# Editing a nanobody against a RelE/ParE family toxin

The target is a bacterial type II toxin-antitoxin system toxin of the RelE/ParE family.

Target sequence: MHKYTVRIADSVVKKLSKLPTDVENKIVISIESLIHNPRPHGCKKLKARDGYRVRVGDYRIIYQIIDNILTVLVLDIGHRKDIYQ

Starting nanobody, numbered sequentially along the chain: QVQLVQSGGGLVQAGGSLRLSCAASVRKFRFSIMGWYRQAPGKQRELVADILFSGDAYYADSGKGRFTISRDNAKNTVYLQMNRLKPEDTAVYYCHADMAALGEPDAWGQGTQVTVSS

In silico complex, binder last:
């Protein structure tokens, strides 16, 4: 039984397909873990916008949590130098 | 337009093994949660196992330790290896694709009969 539903933005799916397989796999594992726990160790609430981030190597995943419908929206991924906090 | 095509069922004696296969025609199979359900006569359809994007699997108690779900994302295929089969495992087995991560409706396979004789 899965606690949350994850919805992945089309732009994120496209970005993932362009990454090296080992990097893509690590990011997908991190997204998958949000199904069980949307606030894992190391997640941080964003200061300037609504949402959260988690780090996966040199990449960050930007997502929102909608607790009342048990949904996680994965909005962006990118290299840590390219994503503004 | 999404199709799940199942194969691999049949008749087997108790203690035997079967491997079910389900080939999916989906745009981004990697982001589907794949699963197997079963329905015995007079009973409700029940989850047997499911498997997340990267292979993290959950098993219902009825098959835990005997059944193994796996996925091959290169072939868009999910498998259920069933070992040490019991007559109680007799049911129609259904493949299921949960594509909520892509914002798409879920899909079901046509069903495969598994019959385990004593």
């Amino acid at each position: 039984m899965h606690k949350y539903t994850v919805r992945i933005a089309d732009s994120v799916v496209k970005k993932l397909s362009k990454l090296p397989t080992d990097v893509e796999n690590k990011i997908v594992i991190s997204i998958e873990s949000l199904i069980h726990n949307p606030r894992p160790h190391g997640c941080k609430k964003l200061k300037a916008r609504d949402g959260y981030r988690v780090r996966v190597g040199d990449y960050r995943i930007i997502y929102q949590i909608i607790d009342n419908i048990l949904t996680v929206l994965v909005l962006d991924i990118g290299h840590r130098k390219d994503i503004y906090q | 337009q999404v199709q799940l095509v199942q194969s691999g069922g049949g008749l087997v004696q108790a203690g035997g093994s079967l491997r079910l296969s389900c080939a999916a025609s989906v745009r981004k199979f990697r982001f589907s949660i794949m699963g197997w359900y079963r329905q015995a006569p007079g009973k409700q359809r029940e989850l047997v196992a499911d498997i997340l994007f990267s292979g993290d699997a959950y098993y219902a108690d009825s098959g835990k330790g005997r059944f193994t779900i796996s996925r091959d994302n290169a072939k868009n295929t999910v498998y259920l290896q069933m070992n040490r089969l019991k007559p109680e495992d007799t049911a129609v087995y259904y493949c299921h694709a949960d594509m909520a991560a892509l914002g798409e409706p879920d899909a079901w396979g046509q069903g495969t009969q598994v019959t385990v004789s004593s």

All structures and binding changes here are computed predictions, with nothing measured at the bench.

## Candidate 1

The nanobody's CDR2 gets G to F at position 55 and D to L at position 56. G55 grazes the target's E32, while D56 sits near that like charge and hydrogen-bonds to target H36.

The candidate is predicted to bind more weakly. F55 finds no stable partner, and L56 only brushes E32 and H36. Removing the repulsion apparently does not make up for adding poorly used hydrophobic groups.

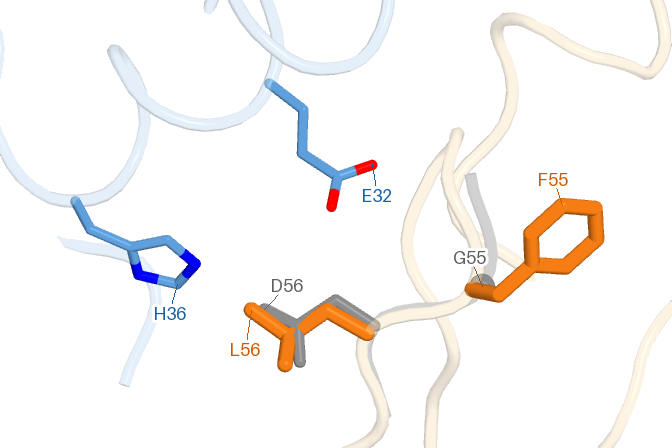
G to F at 55 and D to L at 56 near E32 and H36, with old side chains gray, new ones orange and target residues blue. Here and below, any dashes link polar atoms that lie close in one sampled model; the text goes by what most predictions agree on, which may be fewer bonds.

## Candidate 2

The edits are F to Y at position 31 in CDR1 and G to R at position 103 in CDR3. F31 rests against the target's hydrophobic I8, V13, L16 and V28; G103 skims target R7.

Predicted binding is weaker. Y31 hydrogen-bonds to E24 but loses V13, while R103 reaches R7, I8 and A9 and forms a salt bridge with D10. A hydroxyl may be costly in that greasy patch, though either edit could be responsible.

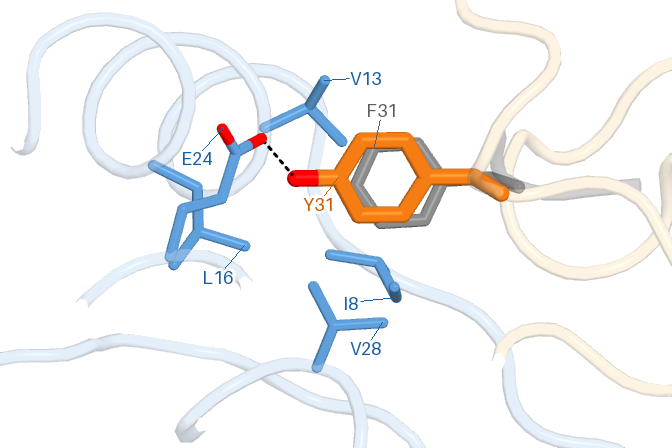
F to Y at 31, with target I8, V13, L16, E24 and V28.

## Candidate 3

Here we have R to K at position 30 and M to S at position 99. R30 makes a salt bridge with target E24 and a hydrogen bond to N25, whereas M99 has no lasting contact.

This pair is predicted to bind more tightly and becomes the parent. K30 keeps both polar interactions and also lies against E24 and V28; S99 stays unengaged. Lysine may fit this helix face better, or shedding an idle methionine may help.

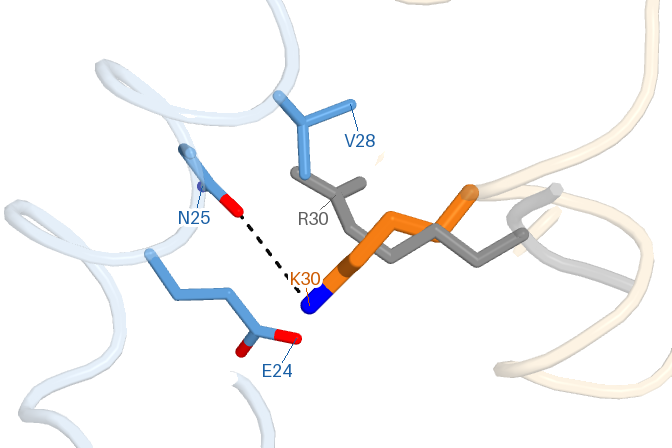
R to K at 30, with target E24, N25 and V28.

## Candidate 4

CDR2 takes S to F at position 54 and D to E at position 56. S54 touches target I29 and makes a backbone hydrogen bond with E32, and D56 bonds to H36.

The candidate is predicted to bind far more weakly. No reliable pose emerges, so there are no contacts to interpret. One possibility is that phenylalanine is too bulky so near the helix.

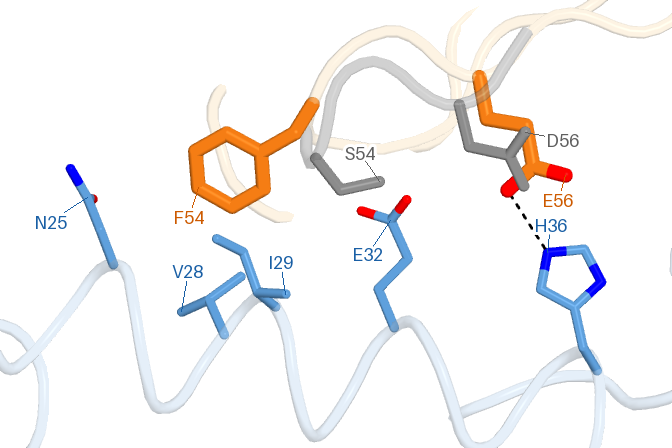
S to F at 54 and D to E at 56, with target I29, E32 and H36.

## Candidate 5

The only edit is A to T at position 100, where the alanine lightly touches T5, V6 and R7 of the target.

It is predicted to bind more weakly. T100 settles against T5, and the binder's D50 and L52 lose target H2. A polar, branched side chain may sit awkwardly beside this strand.

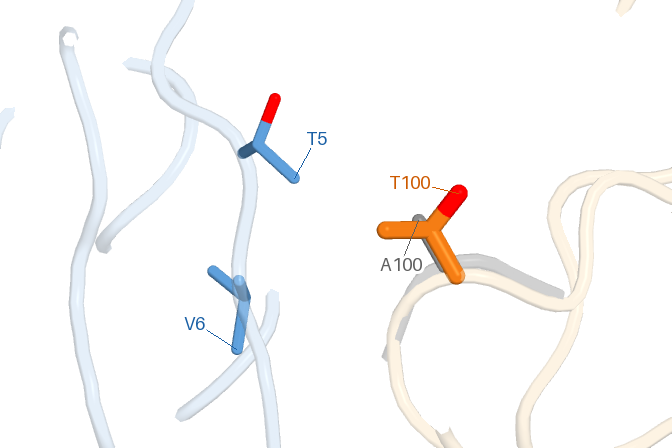
A to T at 100, with target T5 and V6.

## Candidate 6

CDR1 receives K to Q at position 30 and F to L at position 31. K30 engages target E24, N25 and V28, and F31 covers the hydrophobic patch around I8.

Weaker binding is predicted. Q30 keeps V28 and hydrogen-bonds to E24, but the salt bridge and N25 bond are gone; L31 no longer reaches L16. The lost charge is a plausible cause, though the smaller leucine could contribute.

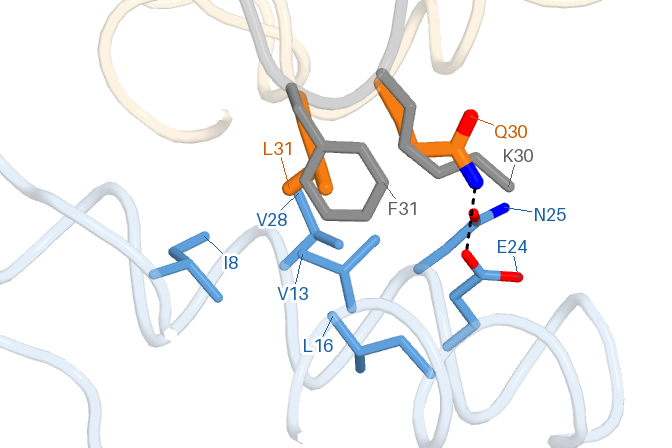
K to Q at 30 and F to L at 31, with target I8, L16, E24, N25 and V28.

## Candidate 7

This candidate combines F to T at position 53 with L to M at position 102. F53 lies across target N25, V28 and I29 and makes a backbone bond with E32. L102 just brushes R7 and V13.

Binding is predicted to be much weaker, and the complex cannot be placed with confidence. I suspect the loss of the ring, since threonine would cover little of that helix, but the edits are not separated.

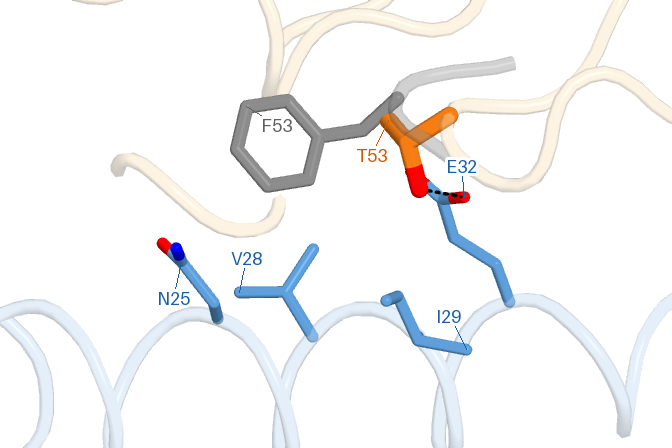
F to T at 53, with target N25, V28, I29 and E32.

## Candidate 8

We return to F to L at position 31, now with A to L at position 100. F31 contacts target I8, V13, L16 and V28, while A100 skims T5 through R7.

The candidate is predicted to bind more tightly and becomes the parent. L31 touches its patch only lightly. L100 nestles against I8 and takes over the backbone pairing with it from the binder's A101, while D98, S99 and L102 all engage target R7. CDR3 seems to have slid into a better register along the strand. That points to L100, although it is never tried alone.

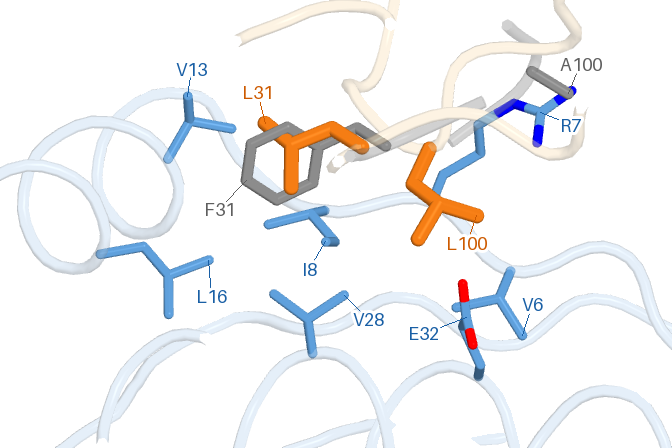
F to L at 31 and A to L at 100, with target V6, R7, I8, V13, L16 and V28.

## Candidate 9

The edits are D to H at position 50 and L to E at position 100. D50 hydrogen-bonds to target H2, and L100 holds I8 through both backbone and side chain.

Far weaker binding is predicted. The pose shifts: H50 has no stable contact, E100 moves to T5, and the binder's F53 and S54 leave target I29. Carboxylate is probably a poor replacement for leucine against I8, and losing the H2 bond may add to the cost.

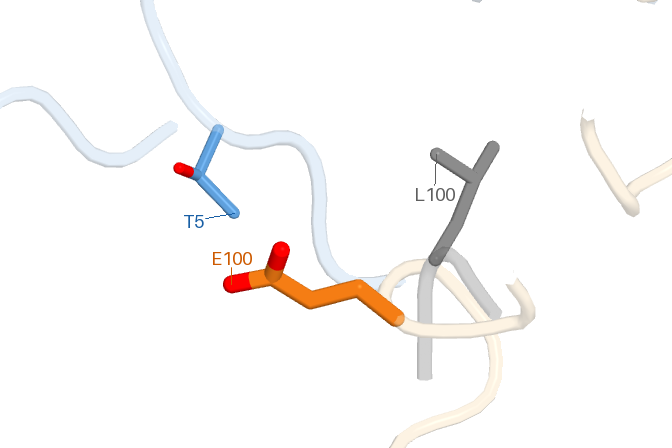
L to E at 100 with target T5, the old binder overlaid on the new pose.

## Candidate 10

The single edit is A to I at position 101. The alanine makes only glancing contact with target R7, I8 and V13.

It is predicted to bind more tightly, giving a new parent. I101 sits against V13, and the binder's R27 and K28 gain salt bridges with target D10 and E24. The larger hydrophobic group likely fills spare room and steadies neighboring CDR1.

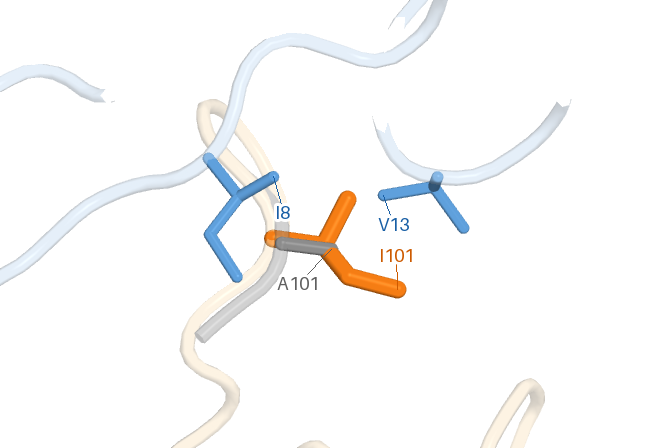
A to I at 101, with target I8 and V13.

## Candidate 11

Next come R to H at position 27 and D to Q at position 56. R27 pairs with target D10, and D56 bonds to H36.

Predicted binding is about the same, and the parent stays. Neither new residue holds a contact, and the salt bridge from binder K28 to E24 also goes. These polar links seem dispensable, perhaps because water competes for them.

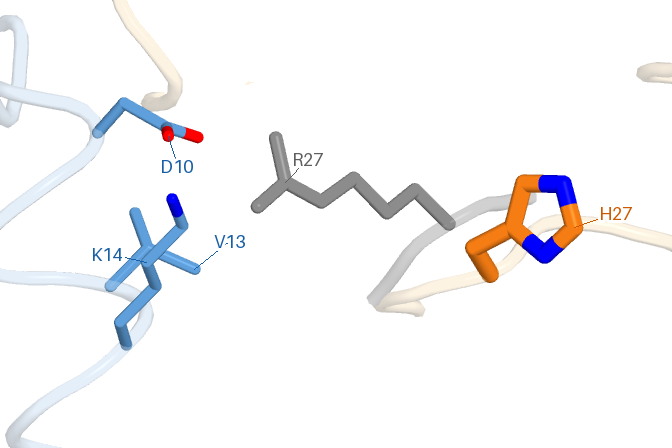
R to H at 27, with target D10, V13 and K14.

## Candidate 12

CDR2 gets F to Y at position 53 and Y to H at position 58. F53 spans target N25, V28 and I29, and Y58 touches M1.

The candidate is predicted to bind about as tightly as the parent, which is kept. Y53 preserves the ring's contacts and adds a hydrogen bond to N25; H58 still meets M1. Keeping a ring at each site appears sufficient.

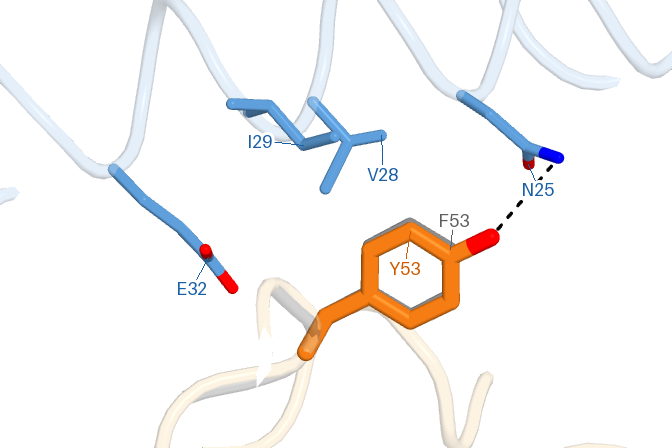
F to Y at 53, with target N25, V28, I29 and E32.

## Candidate 13

CDR3 takes S to D at position 99 and L to R at position 100. S99 makes a backbone bond with target R7, while L100 lies against V6 and I8 and pairs with the I8 backbone.

This version is predicted to bind more weakly. D99 has no lasting partner, R100 only grazes the strand, and binder D98 loses R7. The I8 pairing passes to I101, suggesting that the charged residues undo the favorable register.

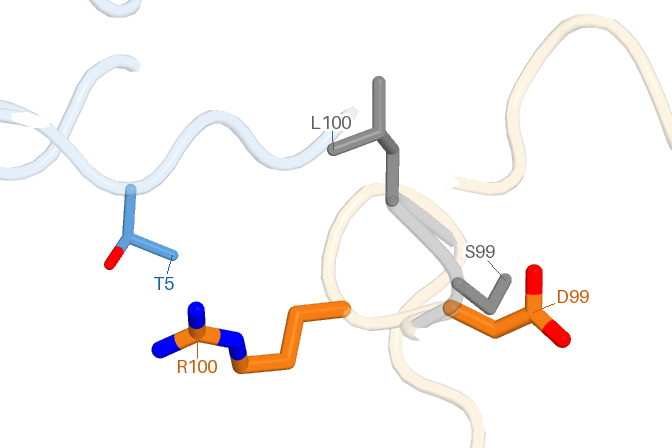
S to D at 99 and L to R at 100 with target T5, the old binder overlaid on the new pose.

## Candidate 14

The edits are L to R at position 31 and D to Y at position 56. L31 contacts target I8, V13 and V28, and D56 bonds to H36.

Binding is predicted to be far weaker. Y56 leans on H36, while R31 leaves I8 and V13 for E24 and N25, and the binder's K28 and K30 lose contacts with E24. Arginine probably abandons the hydrophobic patch only to compete with its neighbors.

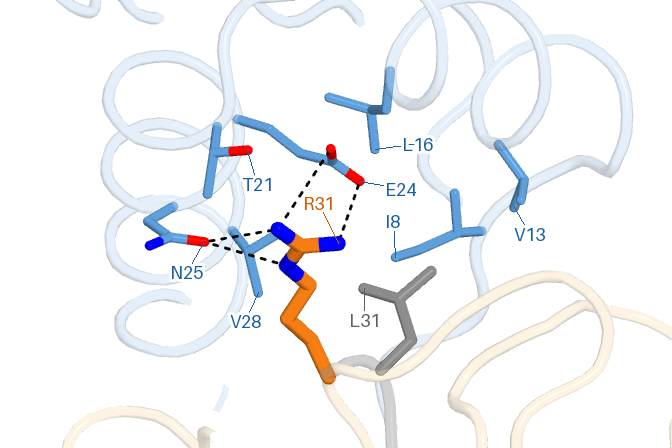
L to R at 31, with target I8, V13, E24, N25 and V28.

## Candidate 15

Here the edits are S to G at position 54 and D to N at position 98. S54 touches target I29 and bonds to E32; D98 forms a salt bridge with R7.

No real change in binding is predicted, so the parent stands. G54 retains the backbone bond with E32, and N98 hydrogen-bonds to R7. Neither the serine hydroxyl nor the charge seems essential.

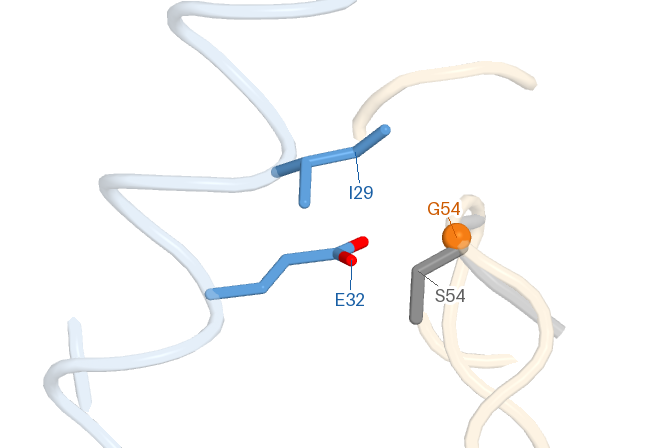
S to G at 54, with target I29 and E32.

## Candidate 16

This candidate has K to S at position 28 and L to Y at position 52. K28 pairs with target E24, and L52 rests against E32 and I35.

It is predicted to bind about equally well and is not carried forward. S28 is unengaged. Y52 keeps leucine's contacts and bonds to H36, but binder D56 loses its own bond there. Gains and losses may simply cancel.

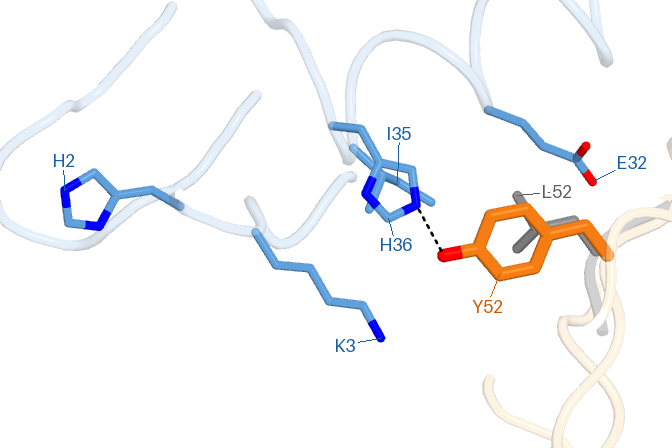
L to Y at 52, with target E32, I35 and H36.

## Candidate 17

The lone edit is I to D at position 101, where isoleucine lies against target V13.

The candidate is predicted to bind much more weakly. D101 still touches V13 but sits near the like-charged D10, which loses its salt bridge with binder R27. Repulsion and a charge pressed against a hydrophobic surface are the likely costs.

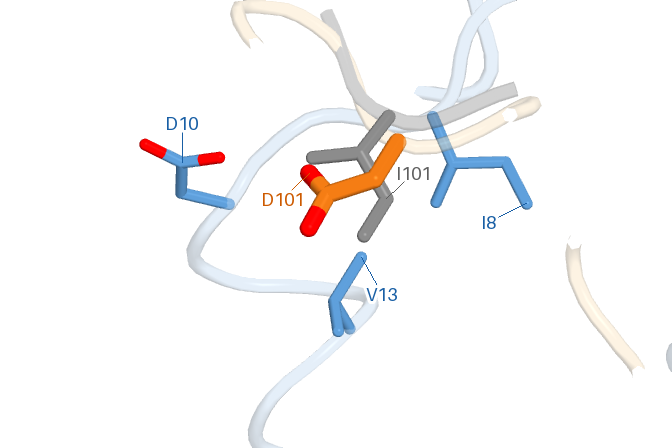
I to D at 101, with target I8, D10 and V13.

## Candidate 18

The edits are D to S at position 56 and L to V at position 100. D56 bonds to target H36, and L100 holds V6 and I8.

Weaker binding is predicted. S56 only brushes E32, while V100 keeps leucine's contacts, backbone pairing included. The binder's K30, L52 and F53 each lose some contact, but the cause is unclear, since the H36 bond seemed dispensable in candidate 11.

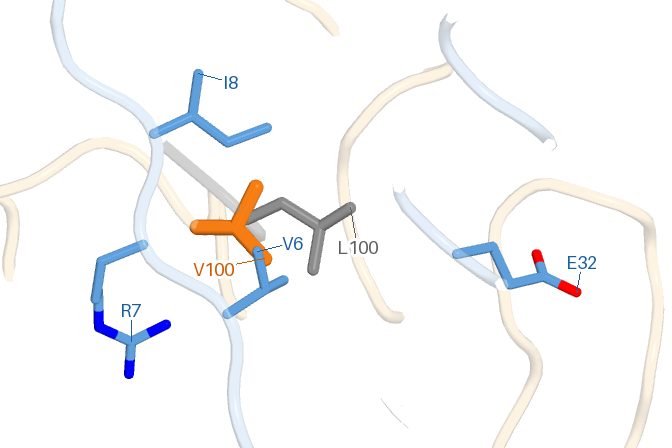
L to V at 100, with target V6, R7 and I8.

## What this target wants

The best design is candidate 10, which carries K30, L31, S99, L100 and I101. It has a confidently modelled interface and is predicted to bind far more tightly than the starting nanobody.

Final sequence: QVQLVQSGGGLVQAGGSLRLSCAASVRKFKLSIMGWYRQAPGKQRELVADILFSGDAYYADSGKGRFTISRDNAKNTVYLQMNRLKPEDTAVYYCHADSLILGEPDAWGQGTQVTVSS

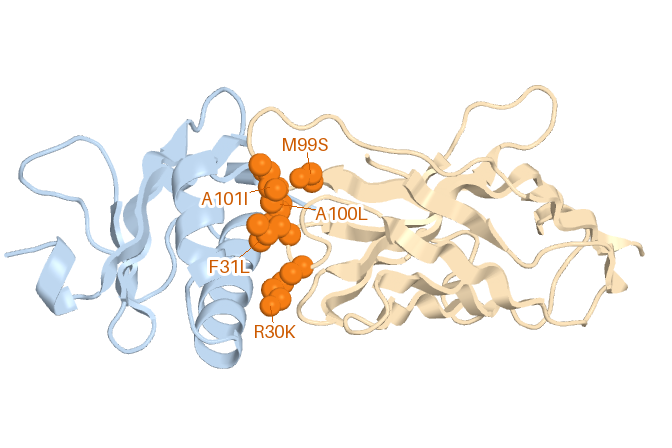
The final complex, with the target pale blue, the binder pale orange and side chains that differ from the start as orange spheres.

The predictions favor a hydrophobic center: leucine at binder position 100, pairing with the target strand at I8, isoleucine at 101 against V13, and a nonpolar residue at 31 facing I8, V13 and V28. Along the target's E24 to E32 helix, they favor lysine at binder position 30, an aromatic ring at 53 and a small residue at 54. Binder positions 27, 28, 52, 58 and 98 tolerate the substitutions tried, and 56 accepts glutamine.

They disfavor charge at 31, 100 or 101, above all an acid near target D10, and threonine at 100. Bulk at 54 and loss of the ring at 53 also look risky, though each comes paired with another edit. Extra polar contacts around the edge bring little predicted benefit, so the hydrophobic fit and strand pairing come first.